Interviewer: The target is a MerR family transcriptional regulator from Cyanophyceae.

Target sequence: MLNSFTIGNVAKQSNLPVKTVRYYADLGLLSPHLSRDNNGYRLFSPAVFQRLNFIRRSQSLGLTLKEIKQILVVYDQQQIPCSVAKQLLTDKLEEIESKINELKMLKDELNGILSSWQEIKNFENVKDNICPNIANINH

Starting binder: DMSFVPGMTDREKEQMVELMIAYARRNPGDDDDDEADRIMFAFGMALIESDDKNAERLGDALLRVILQ

Predicted structure:
């Protein structure tokens, strides 16, 4: 049991604010690598560094803290978490693909409006709908 | 104490998270904890722990900003 790194050491070596390391600990994400000394200060094992790196990498891929905890629970039970991680990432990819399709549809709509853009020379033509080029969605 | 969170409407939760994210981005904390960060962290935790997927999404978004 070699929990010898203080929270200040962990923060410094991880290039993270101390409060960020503390919040990860308070979320229960660092529990296997954390104990308290005789004065109640947190002590961490060397494995905490790889765990923080995994958590940060997983967040950068769009996994939620709850999803990351699901992966870590499986790992902490000494089970291979890769199938859980694969399913979570697959679901995230589907979400991203859906958003890409929404953006493509918006792009096509804007292209249609701009390609059929009509110059308006008389204020009377905008009086009732502000801008007919935008307001007339059925061309 | 975040016991009021389950009583908030979805609109109130969204508005509070938006305000907290805007505050956190304008006031990036130092290494030391402050009261505003602790309050925002506690609120984000309460949202994540709710049985509401919309609240969970909001809480995760807030905590991502705080944890940067």
């Amino acid at each position: 049991m070699l929990n010898s790194f203080t929270i200040g050491n962990v923060a410094k070596q991880s290039n993270l604010p101390v409060k960020t390391v503390r919040y990860y600990a308070d979320l229960g994400l660092l529990s296997p690598h954390l104990s308290r000394d005789n004065n109640g200060y947190r002590l961490f094992s060397p494995a905490v560094f790889q765990r923080l790196n995994f958590i940060r990498r997983s967040q950068s891929l769009g996994l939620t803290l709850k999803e990351i905890k699901q992966i870590l629970v499986v790992y902490d039970q000494q089970q291979i978490p890769c199938s859980v991680a694969k399913q979570l990432l697959t679901d995230k990819l589907e979400e991203i693909e859906s958003k890409i399709n929404e953006l493509k549809m918006l792009k096509d709509e804007l292209n249609g409006i701009l390609s059929s853009w009509q110059e308006i020379k008389n204020f009377e033509n905008v009086k009732d709908n502000i801008c007919p080029n935008i307001a007339n969605i059925n061309h | 104490d975040m016991s009021f969170v389950p009583g908030m409407t979805d609109r109130e939760k969204e508005q509070m998270v938006e305000l907290m994210i805007a505050y956190a981005r304008r006031n990036p904390g130092d290494d030391d904890d402050d009261e505003a960060d602790r309050i925002m962290f506690a609120f984000g935790m309460a949202l994540i722990e709710s049985d509401d997927k919309n609240a969970e999404r909001l809480g995760d978004a807030l905590l991502r900003v705080i944890l940067q």

Designer: Every structure and binding effect here, however plausible, is computed rather than measured.

Interviewer: The first step changes the binder's Phe41 to His, Met45 to Val and Leu63 to Ile. Phe41 rests on the target's Tyr23, Asp26 and Leu27, Met45 on its Leu27, and Leu63 on its Leu65. Better binder or worse?

Designer: Far worse, by prediction, with no reliable pose. Each substitution reshapes a nonpolar contact, but their effects can't be separated.

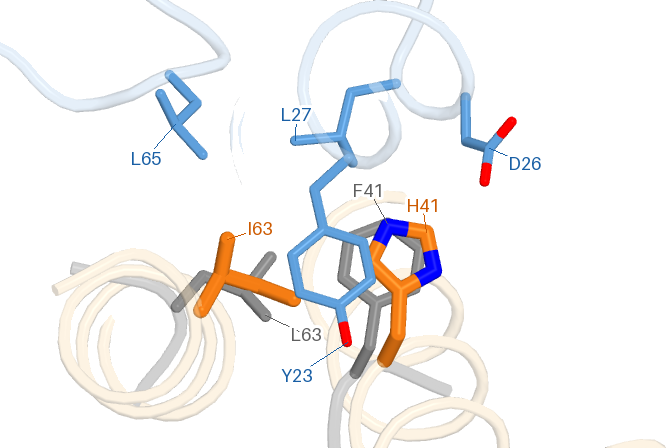
Phe41 to His and Leu63 to Ile by target Tyr23, Asp26, Leu27 and Leu65, with old side chains gray, new ones orange and target residues blue. Only one of the repeated predictions is pictured each time, with dashes for its possible hydrogen bonds; some don't hold up in repeat predictions, and the text doesn't count them.

Interviewer: Take Phe41 to Val, Glu56 to Tyr and Arg64 to Lys. Glu56 forms a salt bridge with target Lys66, and Arg64 hydrogen-bonds to the target backbone at Gln59, Gly62 and Leu63. Which way does affinity shift?

Designer: Sharply downward, in the prediction, and the binder's placement is uncertain. Lysine keeps the charge but offers fewer hydrogen-bond donors than arginine, though any of the substitutions could be responsible.

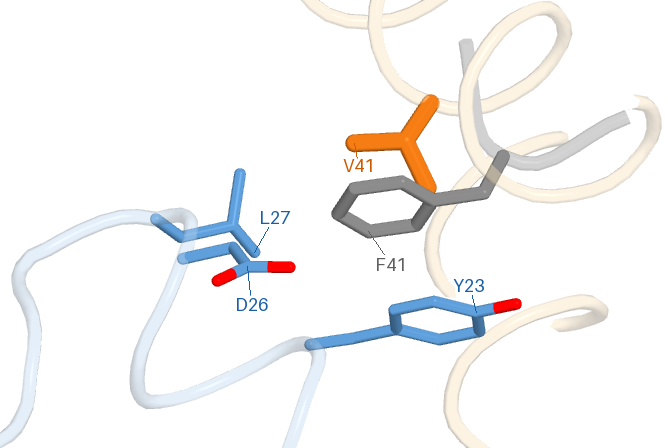
Phe41 to Val by target Tyr23, Asp26 and Leu27.

Interviewer: Binder Gly29, in a loop, only grazes target Lys19. Would Gly29 to Ser strengthen binding?

Designer: Yes, it is predicted to, and this becomes the running best. Ser29 makes a backbone hydrogen bond with Lys19, while binder Asp32 gains a salt bridge and a backbone hydrogen bond with target Arg22. Serine is less flexible than glycine and may settle the loop against these basic residues.

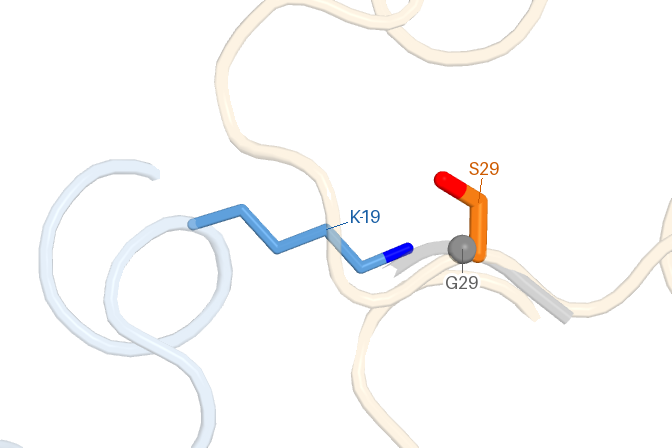
Gly29 to Ser by target Lys19.

Interviewer: Glu56, on the binder's third helix, lies against target Lys66 and pairs with its charge. Does Glu56 to Ile hold the target more firmly than the running best?

Designer: No, less firmly in the model. Isoleucine still touches Lys66, but the salt bridge goes, as does binder Asp37's hydrogen bond to target Tyr23. Nonpolar contact apparently can't replace the polar pairing.

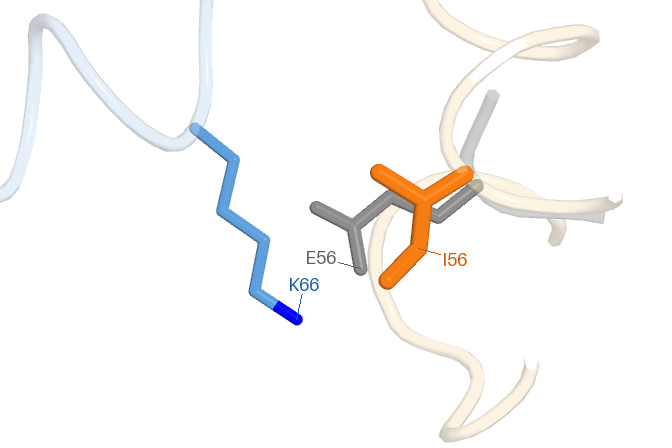
Glu56 to Ile by target Lys66.

Interviewer: What about Asp32 to Pro, at the loop residue now paired with target Arg22? Better or worse?

Designer: A much worse binder is predicted. Proline touches target Val18, Lys19 and Arg22 and keeps the backbone hydrogen bond, but can't form the salt bridge, which probably matters more. Binder Asp37's bond to target Tyr23 also switches to a backbone one.

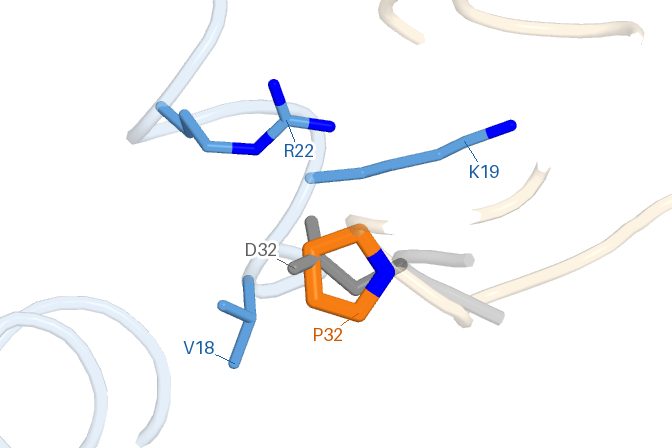
Asp32 to Pro by target Val18, Lys19 and Arg22.

Interviewer: Where does affinity go with Asp32 to Ile, at that same Arg22 contact?

Designer: Steeply down, as computed. Isoleucine leans on the target's arginine with neither salt bridge nor hydrogen bond. Like proline, it lacks the negative charge this spot seems to need.

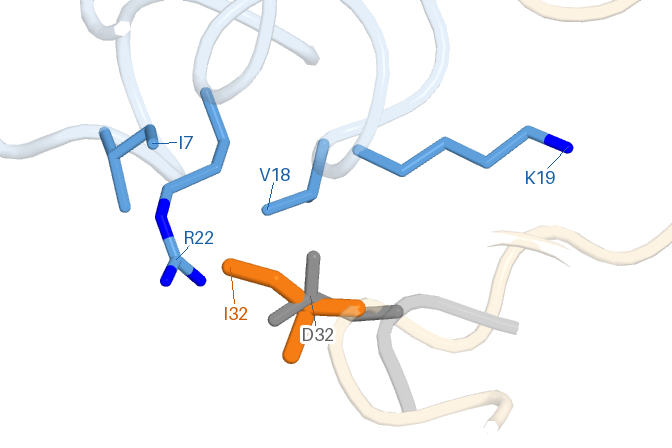
Asp32 to Ile by target Ile7, Val18, Lys19 and Arg22.

Interviewer: Phe41, on the binder's second helix, covers target Tyr23, Asp26 and Leu27. Would Phe41 to Asn alone give stronger binding?

Designer: No, predicted binding weakens greatly, and no dependable pose emerges. A small polar amide is probably a poor cover for the tyrosine ring and leucine.

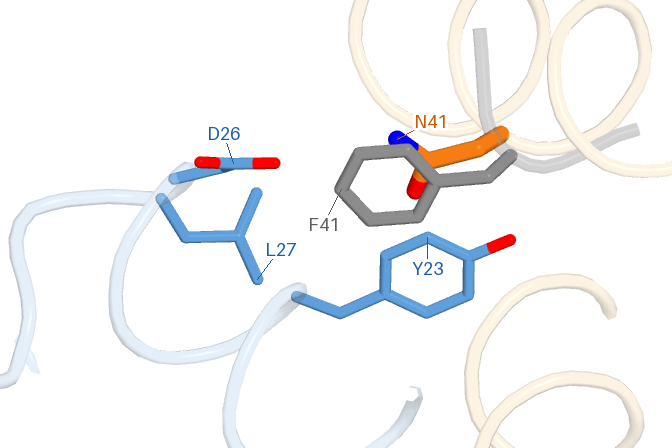
Phe41 to Asn by target Tyr23, Asp26 and Leu27.

Interviewer: And Phe41 to Ile, on the same patch? Is the target held more firmly?

Designer: No, far less firmly by prediction, again without a trustworthy pose. Hydrophobicity alone seems insufficient, so the ring's reach and flat shape likely count.

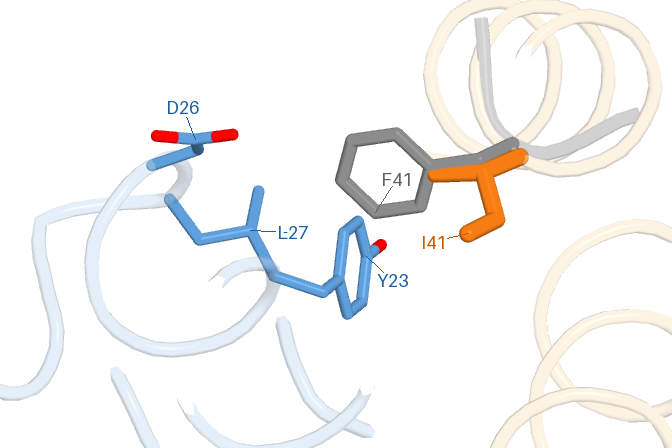
Phe41 to Ile by target Tyr23, Asp26 and Leu27.

Interviewer: Consider Ile48 to Phe, Ile66 to Leu and Leu67 to Met. Binder Ile48 brushes target Leu65 and Lys66, Ile66 rests on target Tyr23, and Leu67 sits among target Thr20, Tyr23, Tyr24 and Leu65. Better or worse?

Designer: Far worse, the model says. Phe48 settles against target Leu27, Leu65 and Lys66, and Met67 also reaches Leu27, but binder Phe41 loses that leucine. Binder Leu66 gives up Tyr23 for a backbone hydrogen bond with target Lys19. Crowding around Leu27 is one possible cause.

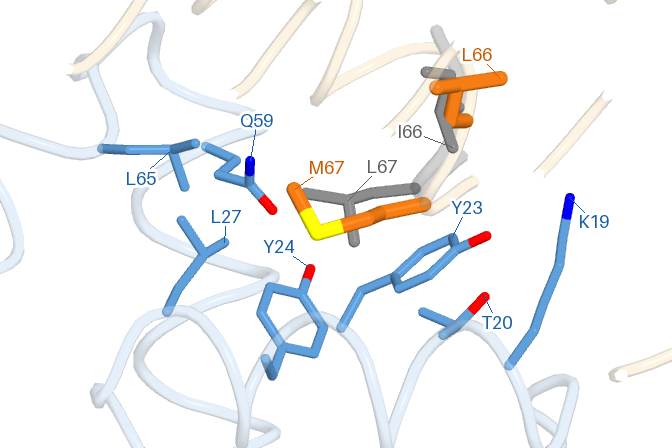
Leu67 to Met and Ile66 to Leu by target Lys19, Thr20, Tyr23, Tyr24, Leu27 and Leu65.

Interviewer: Now Ile48 to Phe and Ile66 to Leu come with Asp37 to His. Binder Asp37 forms a salt bridge with target Lys19 and a hydrogen bond with Tyr23. Which direction?

Designer: Downward, by prediction. His37 has only a backbone hydrogen bond with Tyr23, and binder Ser29 also releases Lys19. Phe48 spreads as far as target Lys69, yet added contact evidently doesn't compensate. The lost salt bridge may contribute, though it isn't isolated.

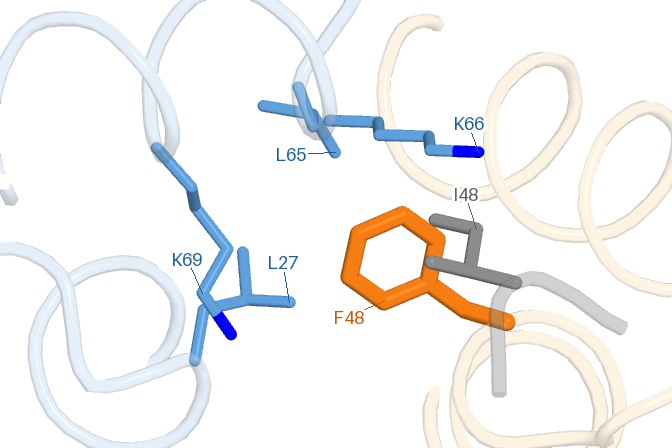
Ile48 to Phe by target Leu27, Leu65, Lys66 and Lys69.

Interviewer: Would Asp32 to Trp, at the binder's partner for target Arg22, strengthen binding?

Designer: No, it is expected to weaken greatly. Tryptophan lies against target Lys19 and Arg22, but the bonds to Arg22 vanish, along with binder Asp37's hydrogen bond to target Tyr23. Three differently shaped uncharged replacements fare badly, which points to the charge.

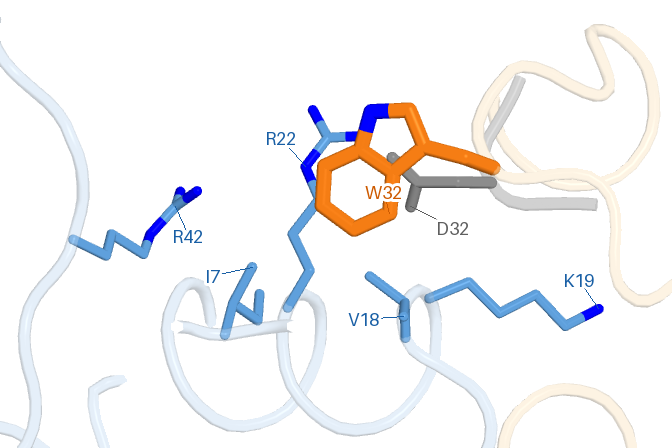
Asp32 to Trp by target Val18, Lys19, Arg22 and Arg42.

Interviewer: Take Arg38 to Gln, Phe41 to Val and Glu56 to Gly. Binder Arg38 sits near the like-charged target Arg22, Phe41 covers the Tyr23 patch, and Glu56 pairs with target Lys66. Is the hold firmer?

Designer: No, much looser in the prediction, with no credible pose. Any relief from repulsion is probably swamped by losing the ring and the acid, and glycine may also loosen the helix.

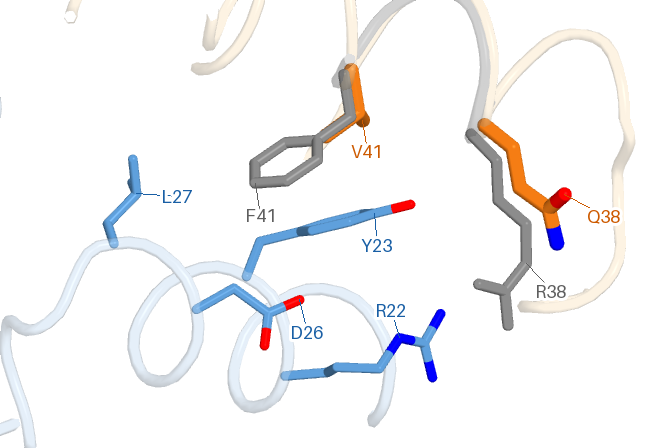
Phe41 to Val and Arg38 to Gln by target Arg22, Tyr23, Asp26 and Leu27.

Interviewer: What of Gly7 to Lys, Met45 to Lys and Leu67 to Met? Binder Gly7 has no lasting target contact, Met45 rests on target Leu27, and Leu67 sits by target Thr20, Tyr23, Tyr24 and Leu65. Better or worse?

Designer: Better, as predicted, and all three carry into the new running best. Lys45 keeps the Leu27 contact and hydrogen-bonds to the backbone of target Asp26, a plausible use of its long stem and charged tip. Met67 lies on Tyr23, Tyr24 and Leu27, while Lys7 makes no steady contact. Binder Ile48 now meets target Leu65, and Ser50 makes a backbone hydrogen bond with target Lys66. No single substitution can take the credit.

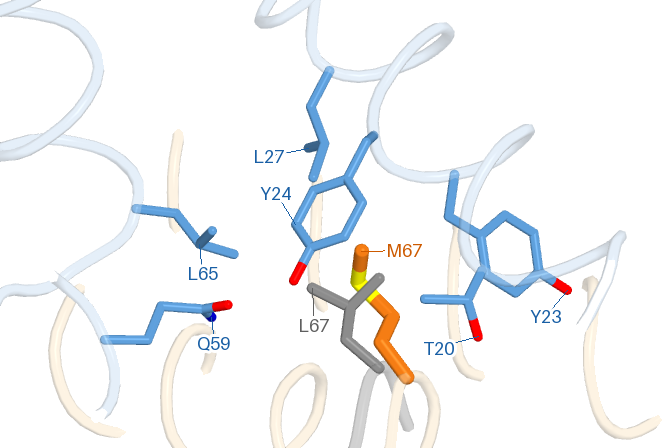
Leu67 to Met by target Thr20, Tyr23, Tyr24, Leu27 and Leu65.

Interviewer: Which way does affinity move with Met67 to Leu, restoring the earlier residue against the target's Tyr23 and Tyr24?

Designer: Neither way; it is predicted to stay about level, so Met67 remains. Leucine keeps both tyrosines and the backbone hydrogen bonds with target Thr20 and Arg56, trading Leu27 for Thr20 and Leu65. Either side chain seems to fit, suggesting the previous gain comes from one or both lysines.

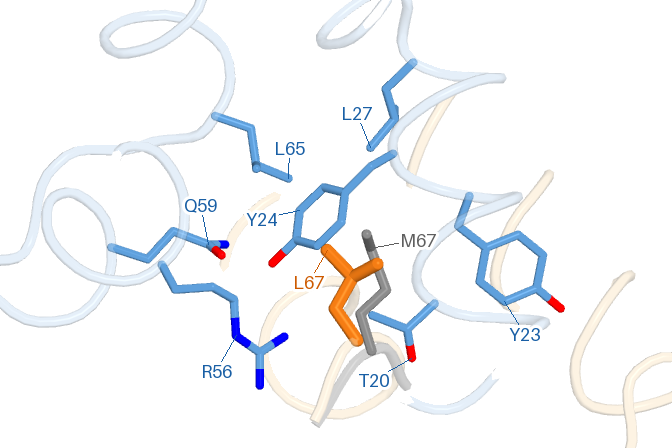
Met67 to Leu by target Thr20, Tyr23, Tyr24, Leu27, Arg56 and Leu65.

Interviewer: Consider Asp60 to Lys, Arg64 to Met and Met67 to Tyr. Binder Asp60 touches target Thr64 and bonds to Leu65's backbone, Arg64 bonds to the target backbone at Gln59 and Leu63, and Met67 meets the target's tyrosines. Stronger binding?

Designer: No, far weaker by prediction, with the pose unresolved. Charge reversal, lost hydrogen-bond donors and added bulk could each contribute.

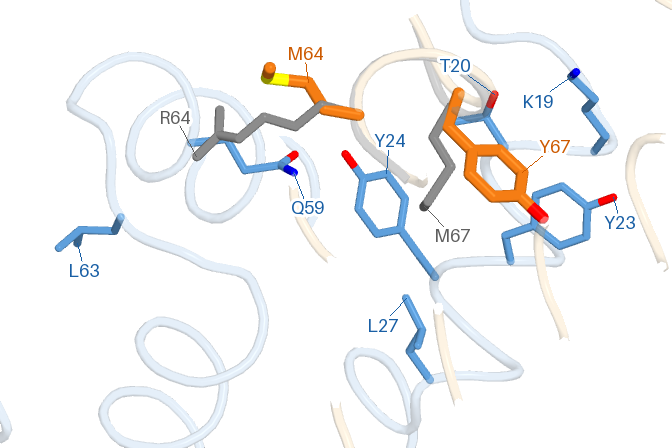
Met67 to Tyr and Arg64 to Met, overlaid on the earlier pose, by target Thr20, Tyr23, Tyr24, Gln59 and Leu63.

Interviewer: How about Asp37 to Leu, Arg38 to Asp and Phe41 to Trp? These binder residues face target Lys19, Arg22 and the Tyr23 patch, respectively. A firmer hold?

Designer: No, the modelled hold is much weaker. Leu37 loses the salt bridge and hydrogen bond, and Asp38 merely skims Tyr23 without pairing with Arg22. Trp41 retains Tyr23 and Leu27, but it and binder Lys45 lose target Asp26. The larger ring may displace its neighbours, though the causes are entangled.

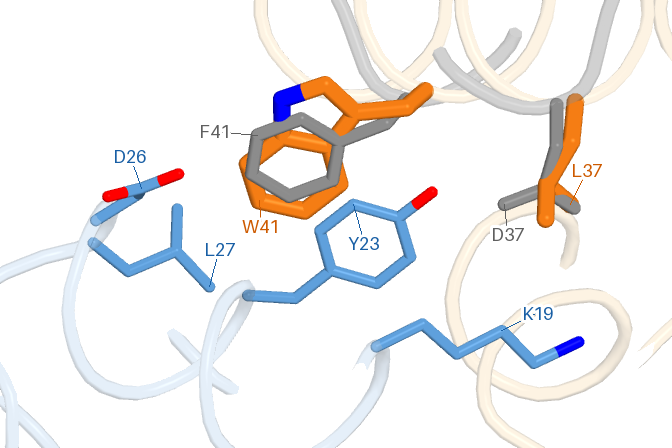
Phe41 to Trp and Asp37 to Leu by target Lys19, Tyr23, Asp26 and Leu27.

Interviewer: Met67 nestles against target Tyr23, Tyr24 and Leu27. Does Met67 to Asp make a better or worse binder?

Designer: A far worse one is predicted, with no convincing pose. Burying a charge in this nonpolar site is probably costly.

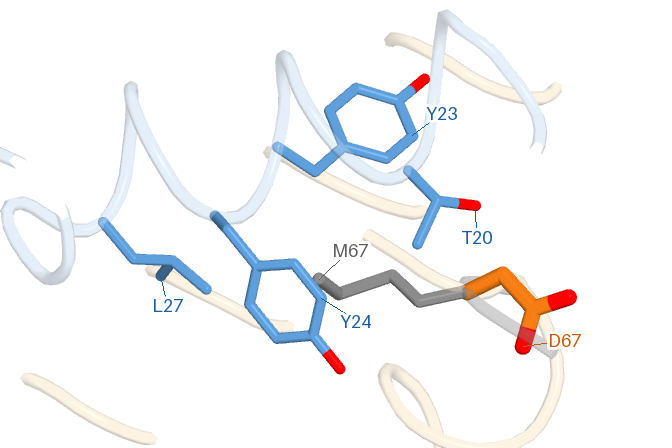
Met67 to Asp, overlaid on the earlier pose, by target Thr20, Tyr23, Tyr24 and Leu27.

Interviewer: Which design comes out best overall?

Designer: The one carrying Gly7 to Lys, Gly29 to Ser, Met45 to Lys and Leu67 to Met. It is predicted to bind far better than the start, with a confidently modelled interface.

Final binder: DMSFVPKMTDREKEQMVELMIAYARRNPSDDDDDEADRIMFAFGKALIESDDKNAERLGDALLRVIMQ

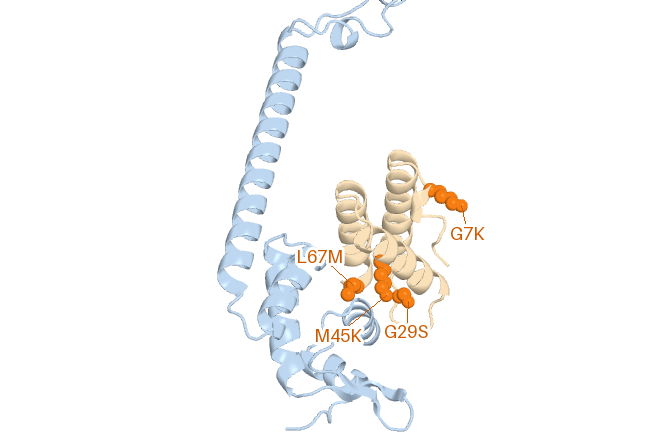
The final complex, target pale blue and binder pale orange, with side chains that differ from the start as orange spheres.

Interviewer: What does this target want from a binder?

Designer: The predictions favor nonpolar cover for the target's Tyr23, Tyr24 and Leu27, from phenylalanine at binder position 41 and methionine or leucine at 67. Beside that, they favor serine at 29 and acidic residues: Asp32 for target Arg22, Glu56 near target Thr64 and Lys66, and probably Asp37 for target Lys19. Lys45, Asp60 and Arg64 bond to the target's backbone and look worth keeping, though none is changed alone. The predictions argue against smaller side chains at 41, a negative charge at 67, and trading the acids for nonpolar bulk, even where it touches more of the target.